# A nanobody against an actinomycete single-stranded DNA-binding protein

Our target is a single-stranded DNA-binding protein from Actinomycetes: MPGLPEVTVAGTLTADPEIKYLDSGVCVANFTVAANERRFDKDAGQWVDASATFLRCQLWRQEAEHAVESLSKGDRVLVTGALKQRSWETEHGEKRTVMELAVTEIGASLKFATATIRKTHRDTPTSSSGPTRASTGLSTEPPF

Our starting binder is this nanobody: EVQLVESGGGLVQAGGSLRLSCVASGITLSNYGMAWYRQPPGNERDWVATIRKSKGYYADSVKGRFTVSRDNAKNTLYLQMNSLEPEDTATYYCWDIDRNIWGQGTLVTVSS

In silico complex, binder last:
Amino acid sequence: MPGLPEVTVAGTLTADPEIKYLDSGVCVANFTVAANERRFDKDAGQWVDASATFLRCQLWRQEAEHAVESLSKGDRVLVTGALKQRSWETEHGEKRTVMELAVTEIGASLKFATATIRKTHRDTPTSSSGPTRASTGLSTEPPF
Amino acid sequence: EVQLVESGGGLVQAGGSLRLSCVASGITLSNYGMAWYRQPPGNERDWVATIRKSKGYYADSVKGRFTVSRDNAKNTLYLQMNSLEPEDTATYYCWDIDRNIWGQGTLVTVSS
């Protein structure tokens, strides 16, 4: 998004990504990444957790579907996207504000894991279009 | 040669039920995203349902009445349509999302 700060965060999924489909068929996945700060505890002689930062992430369309198929609670990821603030009012009239990440890229971290990659067989669609009648059993362009 | 072929459409009275089938040939039916879309006469194509793995997702207009499923042994995607309404009249298409393959469609007509 123009005008928004772009950031990259490495962290751990706090739950399985959740997917929703809008009435148009467009999908979105929501998930939260926990970034844990570590510090050396001089008295204990070891590294300890200092704080956790939680970043709500939103990922759209094909990448959302790939994320829910590929990722689970506890997986470490790298996410890049635009930070934006979202505000709302609770039913009790309290104003709430959260920073969310509009994700542009996500990947599984290989810091503590291995991965097997499976490519999808997508054409390179440039646009959505209206419905068309398929003439055979094979079509290269969805109508939307 | 890869094909998706829909069947099971026809004329049905309002309140009735139909089950549509989408048979895949030349490929094994995907465990990833498969979807149903419909095109009402004279209108644009609308999303109906998507299945990923074993979970179905539905447009608001069909939620609770339609169920998407698949049978890997028969290499077939299904759409069970219950409590049909005249507004469900359309040509129904199946779509293998990841492979971007569409079927030719099957016509469903719901009379009042």
């Amino acid at each position: 998004m123009p005008g928004l700060p772009e950031v990259t965060v490495a962290g751990t999924l706090t739950a399985d990504p959740e997917i929703k489909y809008l009435d148009s068929g467009v999908c979105v996945a929501n998930f939260t990444v926990a970034a844990n700060e570590r510090r050396f505890d001089k008295d204990a002689g070891q590294w300890v957790d200092a704080s956790a930062t939680f970043l709500r992430c939103q990922l759209w369309r094909q990448e959302a579907e790939h994320a829910v198929e590929s990722l689970s609670k506890g997986d470490r990821v790298l996410v890049t996207g635009a930070l934006k603030q979202r505000s709302w009012e609770t039913e009790h009239g309290e104003k709430r504000t959260v920073m969310e990440l509009a994700v542009t890229e996500i990947g599984a971290s290989l810091k503590f894991a291995t991965a097997t990659i499976r490519k999808t067989h997508r054409d390179t669609p440039t646009s959505s279009s209206g419905p068309t009648r398929a003439s055979t059993g094979l079509s290269t362009e969805p109508p939307f | 040669e890869v094909q998706l072929v829909e069947s099971g459409g026809g004329l049905v009275q309002a309140g009735g039920s139909l089950r549509l089938s989408c048979v895949a040939s030349g490929i094994t039916l995907s465990n990833y995203g498969m979807a149903w879309y419909r095109q009402p006469p004279g209108n644009e194509r609308d999303w109906v349902a998507t299945i990923r793995k074993s979970k179905g997702y539905y447009a608001d207009s069909v939620k609770g009445r339609f169920t998407v499923s698949r049978d890997n042994a028969k290499n077939t995607l299904y759409l069970q349509m219950n409590s049909l309404e005249p507004e469900d009249t359309a040509t129904y298409y199946c779509w293998d999302i990841d492979r971007n393959i569409w079927g030719q469609g099957t016509l469903v007509t719901v009379s009042s």

The site takes in a target strand carrying I19 and Y21, the turn at D23, a helix bearing the acidic E65 and E69, and a long tail from around R118 onward. Residues are numbered straight along each chain, without an antibody numbering scheme. Every structure and outcome here is computed, and none is measured. Each design is built on the best so far, the incumbent, and compared with it.

## The CDRs along the helix and tail

We begin with Y32F/R52Y. The binder's Y32, in CDR1, rests against target R118, while its R52, in CDR2, forms salt bridges with target E65 and E69. In this model, the pair appears to leave the binder worse at binding the target. No reliable pose emerges. Losing the salt bridges or adding a bulky ring could be responsible, but this design cannot separate the two mutations.

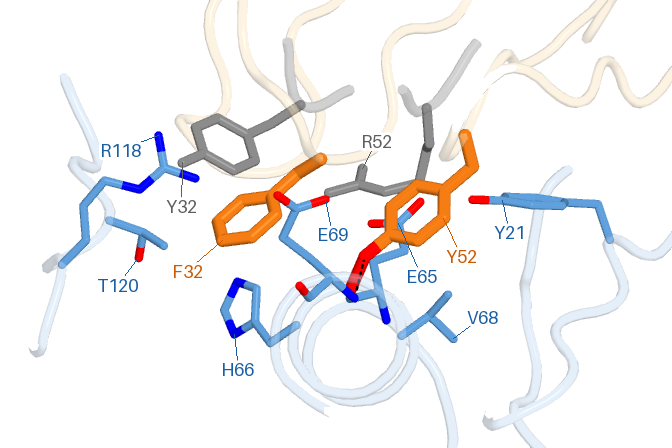
Y32F/R52Y near target E65, E69 and R118, with old side chains in gray, new ones in orange and target residues in blue. Only one of the repeated predictions is pictured each time, with dashes for its possible hydrogen bonds; some don't hold up in repeat predictions, and the text doesn't count them.

Next comes I97V/I101F, in CDR3. The binder's I97 hydrogen-bonds through its backbone to target R122, and its I101 has no lasting contact. If these mutations are applied, binding is predicted to stay about flat. The pose shifts, with V97 lying against target R122 and F101 against target S128. These tail contacts seem to offer no net gain, and we keep the starting design.

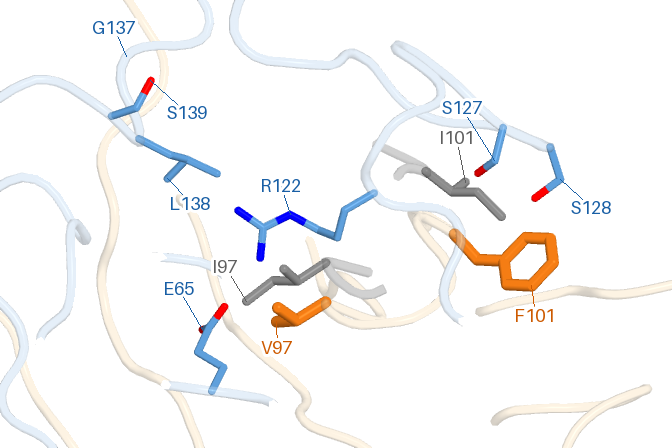
I97V/I101F, with target R122, S127 and S128.

Now take Y57F/N100S. The binder's Y57, in CDR2, sits on target I19 and Y21. Its N100, in CDR3, hydrogen-bonds to target D123 and the backbone of T140. Predicted binding strength for this variant seems lower than for the incumbent. The model cannot place it with confidence. Serine may be too short for asparagine's hydrogen bonds, though either mutation could be at fault.

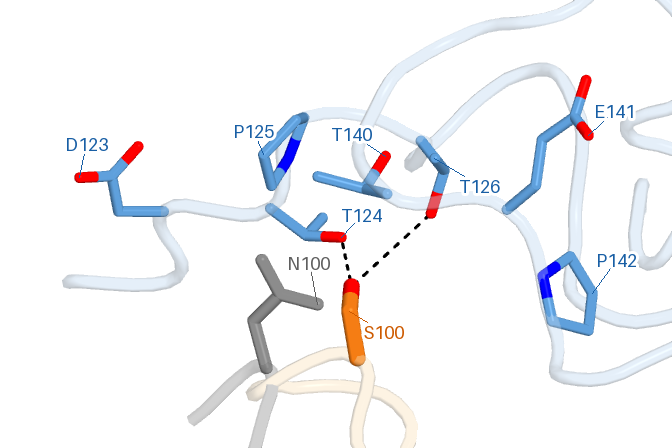
The N100S mutation, with target D123, T140 and their neighbors.

## The strand and its surroundings

Y57I replaces that same binder tyrosine, the one on target I19 and Y21, with a branched aliphatic side chain. In this model, it appears to weaken binding. There is no dependable pose to inspect, but isoleucine may lack the reach and flat face of a ring.

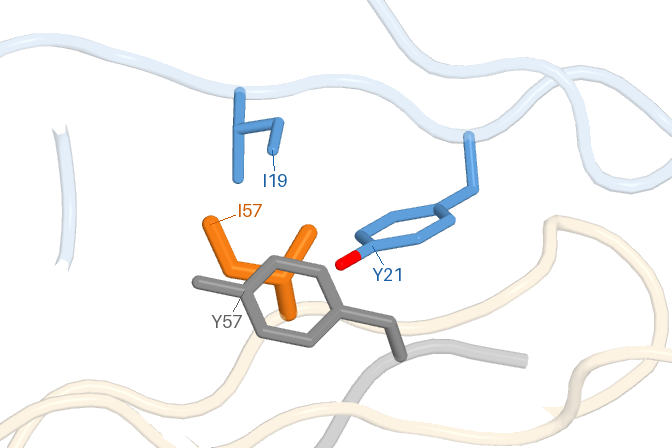
Y57I, with target I19 and Y21.

In A59I/N100L, the binder's A59, in CDR2, only grazes target D23, while its N100 has those hydrogen bonds to target D123 and T140. With both mutations applied, binding is expected to go down. The complex is again uncertain. Leucine cannot make side-chain hydrogen bonds, and isoleucine might crowd the turn, but we cannot divide the blame.

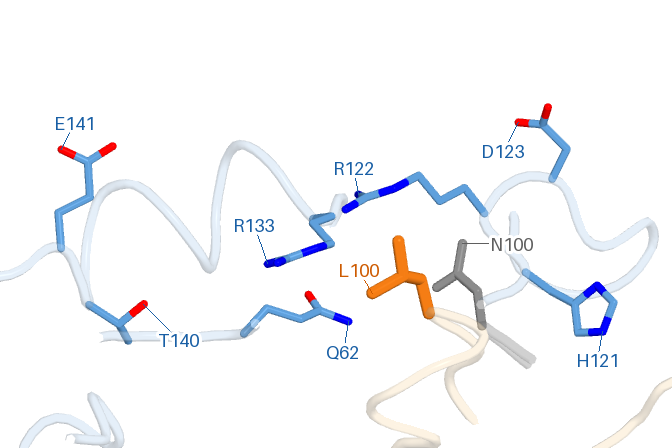
The N100L mutation, with target H121, D123 and T140.

Y57F alone removes just the hydroxyl from the binder ring that lies on target I19 and Y21. Computed binding strength seems higher than for the incumbent, so we carry Y57F forward.

The pose shifts, and F57 now lies between target I19 and V68, a nonpolar patch that plausibly suits a ring with no polar tip. In the binder's framework, Y37 gains a hydrogen bond to the backbone of target L22, while W47 leaves target D23, S24 and G25. We can also now infer that N100S was the liability in Y57F/N100S.

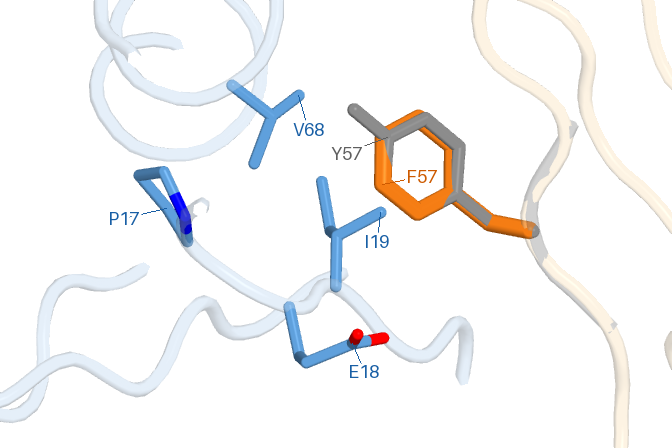
Y57F, with target I19 and V68 and the old binder laid onto the new pose.

## The acidic helix and nearby residues

R52Y, on its own, replaces the binder arginine that pairs with target E65 and E69. In this model, it appears to leave the binder far worse at binding. No convincing pose is found. Either the charge matters, or a rigid tyrosine fits poorly against the helix.

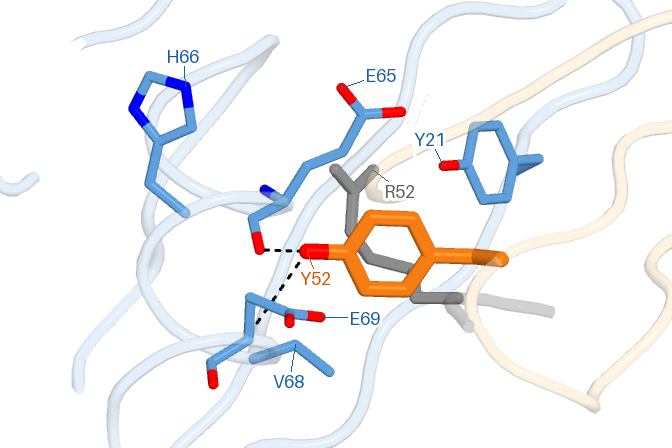
R52Y, with target E65, V68 and E69.

R52Y/K53E combines that mutation with a charge reversal at the binder's neighboring K53, which leans on target E69. If the pair is applied, predicted binding drops sharply. The placement is again unresolved. A glutamate beside target E69 should be repelled, but R52Y alone already causes a large loss, so we cannot read off the cost of K53E.

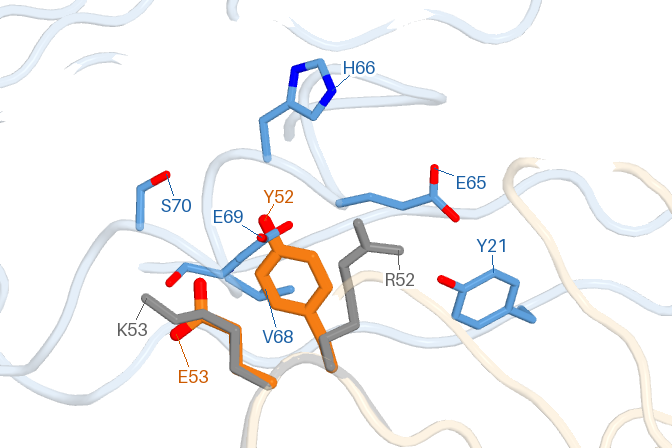
R52Y/K53E, with target E65 and E69 and the variant laid onto the earlier design's pose.

For I97H we return to CDR3, where the incumbent's I97 now rests on target Y21. Modelled binding strength for the variant seems lower than for the incumbent. It has no trustworthy pose. Since valine was tolerated, albeit alongside another mutation, this position may prefer an aliphatic side chain to a polar ring.

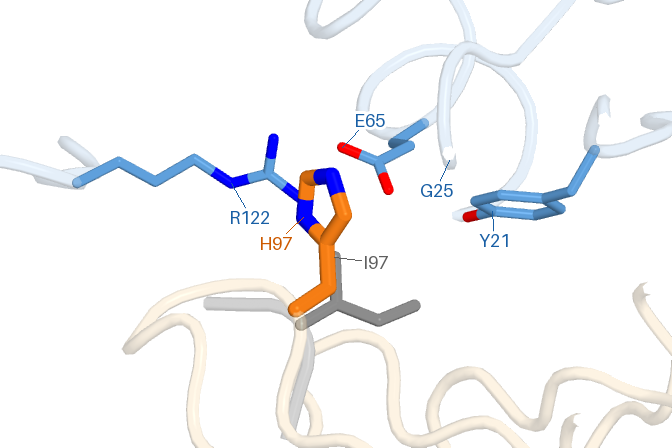
I97H, with target Y21 and G25 and the variant laid onto the earlier design's pose.

R52I exchanges the binder's arginine, with its salt bridges to target E65 and E69, for a compact hydrophobic residue. In this model, the mutation appears to make the binder better at binding, and it joins Y57F in the incumbent.

I52 nestles against both glutamates, presumably along their carbon stems, and the binder's R45 picks up a contact with target D23. So those salt bridges are dispensable. The trouble with tyrosine was more likely its size or shape than its lack of charge.

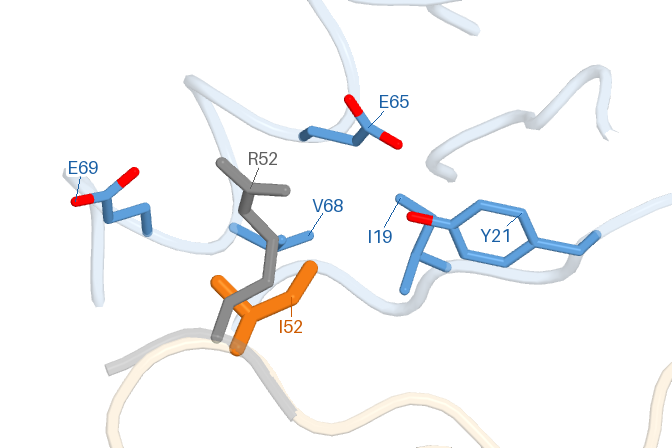
R52I, with target I19, E65 and E69.

Now consider Y32F/D98R. In the incumbent, binder Y32 has no persistent contact, and binder D98, in CDR3, sits near the like charge of target E65. If both mutations are applied, binding is predicted to rise substantially, and we keep both.

The pose shifts. R98 forms a salt bridge with target E65, hydrogen-bonds to H66, and lies against Q62 and D123. F32 covers target E65, H66, E69 and T120. Meanwhile, the binder's W95 and I97 gain contacts with target S24 and G25, respectively, and its framework lets go of target F144. Turning a repulsion into an attraction is a plausible explanation, although this design alone cannot assign the credit.

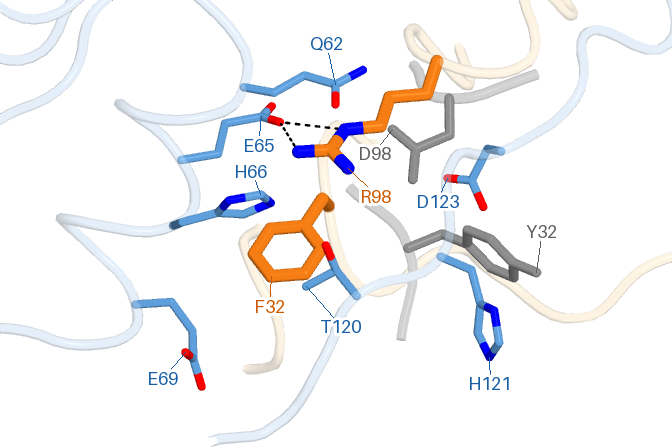
Y32F/D98R, with target Q62, E65, H66 and E69 and the old binder laid onto the new pose.

## The rings at binder positions 57 and 32

F57Y restores the hydroxyl to the binder ring on target I19 and V68. Predicted binding strength seems far lower than for the incumbent. The nanobody adopts a different pose, with Y57 back on target I19 and Y21. Both directions of this swap suggest that the patch by target V68 disfavors a hydroxyl, perhaps because burying it is costly.

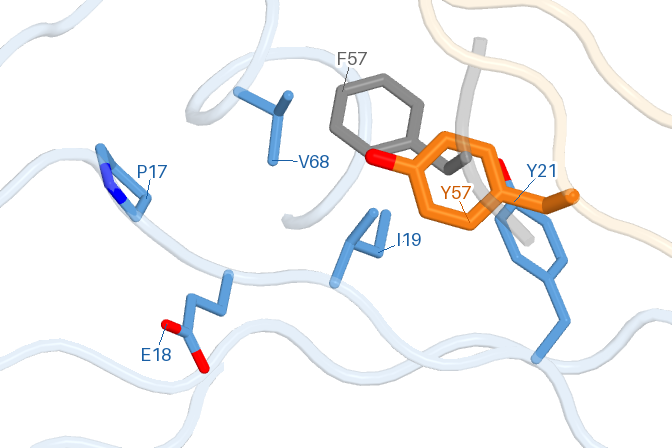
F57Y, with target I19, Y21 and V68.

F32Y makes the same chemical change to the binder ring covering target E65, H66, E69 and T120. In this model, it appears to leave binding little better or worse, so F32 stays.

Y32 keeps those contacts and adds a hydrogen bond to target E69. However, binder I52 loses touch with E69, and binder R98 loses its hydrogen bond to target H66. Because undoing Y32F costs so little, D98R probably supplied most of that pair's gain.

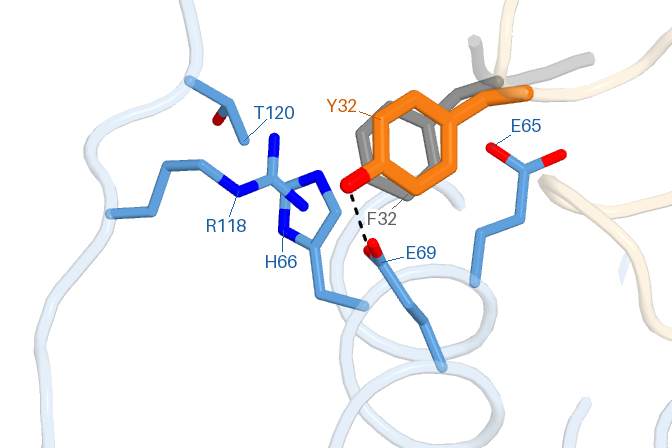
F32Y, with target E65, H66, E69 and T120.

F32P puts proline in place of the binder's aromatic ring over target E65, H66, E69 and T120. With this mutation, binding is expected to fall a long way. The pose shifts, and P32 reaches only E65. Binder K53 loses its salt bridge to target E69, and binder R98 its hydrogen bond to target H66. A broad ring seems to matter here, though proline may also distort CDR1.

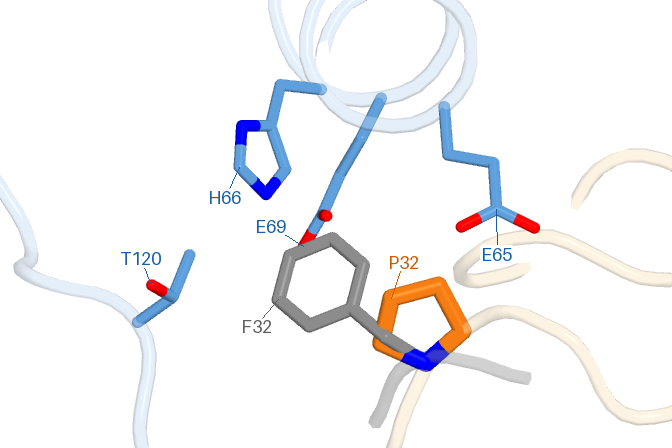
F32P, with target E65, H66, E69 and T120.

## CDR3 by the tail, CDR2 by the strand

N100D puts a negative charge on the binder's N100, which makes no stable target contact in the incumbent. Computed binding strength for this variant seems much lower. D100 only brushes target H121, D123, P125 and R133, and the pose shifts, taking binder F32 off target E65 and H66. Repulsion from target D123 might contribute, but the contacts at position 100 do not explain so large a loss.

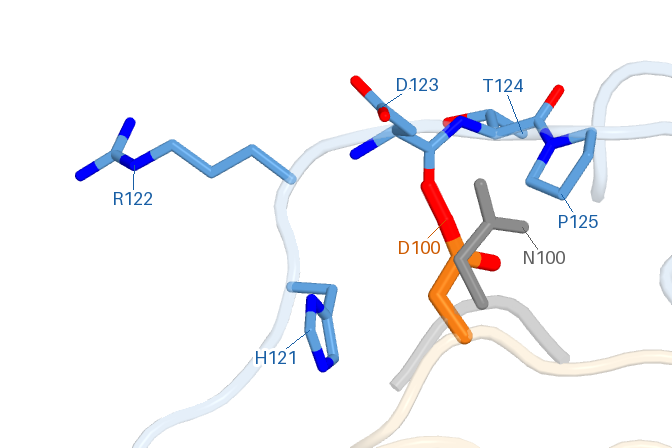
N100D, with target H121, D123 and P125 and the old binder laid onto the new pose.

F57M offers target I19 and V68 a flexible chain in place of the binder's phenyl ring. In this model, it appears to leave the binder far worse at binding. No pose is well supported. Methionine is hydrophobic too, so the patch probably asks for a particular shape as well.

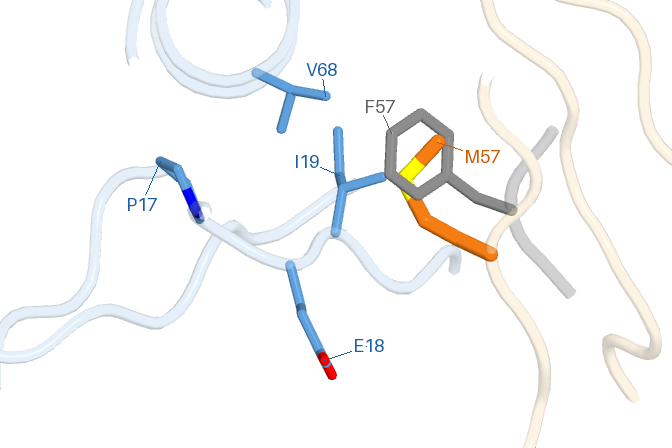
F57M, with target I19 and V68.

F57L replaces the same binder ring, between target I19 and V68, with a shorter, branched side chain. If it is applied, predicted binding goes down steeply. The model again fails to settle on a complex. Together with isoleucine and methionine, this points to a need for a flat aromatic surface.

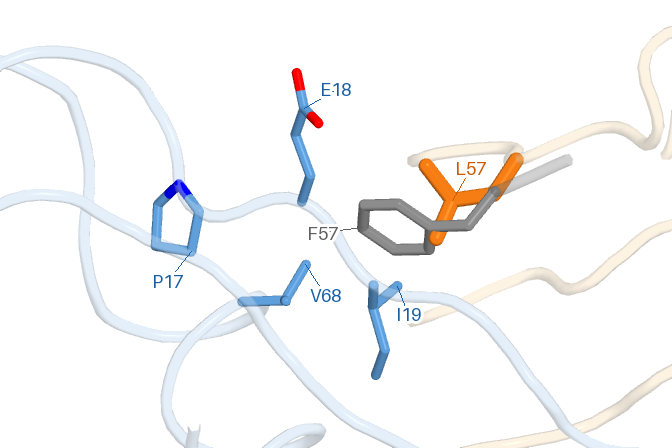
F57L, with target I19 and V68.

N100Q lengthens the binder's N100, which has no regular partner on the target, by one carbon while keeping its amide. Modelled binding strength seems far below the incumbent's. The pose is different, and Q100 makes only fleeting contact with target H121 and D123. Glutamine is neutral, so charge cannot be the common problem at this position. Asparagine may help shape CDR3, but the contacts leave that open.

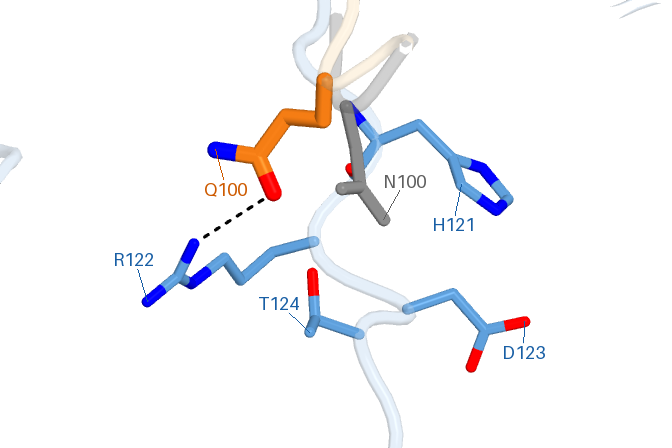
N100Q, with target H121 and D123 and the old binder laid onto the new pose.

## What this target wants

The best design overall carries Y32F/R52I/Y57F/D98R. It is predicted to bind far better than the starting nanobody, with a confidently modelled interface.

Its sequence is: EVQLVESGGGLVQAGGSLRLSCVASGITLSNFGMAWYRQPPGNERDWVATIIKSKGFYADSVKGRFTVSRDNAKNTLYLQMNSLEPEDTATYYCWDIRRNIWGQGTLVTVSS

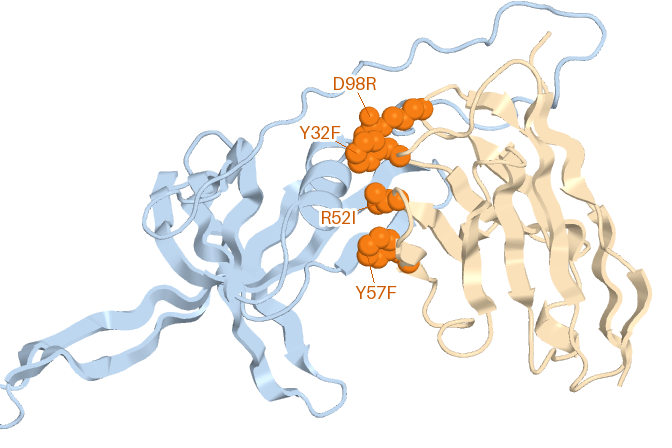
The whole final complex, with the target in pale blue, the binder in pale orange and the side chains that differ from the start as orange spheres.

The predictions favor a binder that spans the target's strand and helix. At binder position 57, they favor phenylalanine on target I19 and V68. At position 52, they favor a compact isoleucine against target I19, E65 and E69. Position 98 suits arginine, which pairs with target E65 and reaches H66, and position 32 suits either phenylalanine or tyrosine across the helix.

Around that core, the preferred design keeps an aliphatic residue at binder position 97, on target Y21 and G25, and asparagine at 100. It also has salt bridges from binder K53, K55 and D60 to target E69, D16 and K20, respectively, though none is tested in isolation.

The predictions argue against a hydroxyl or an aliphatic replacement at binder position 57, tyrosine at 52, proline at 32, histidine at 97 and substitutions at 100, and probably against an acid at 98. Even on this acidic helix, they favor positive charge selectively: arginine suits position 98, while position 52 does better with a close nonpolar fit.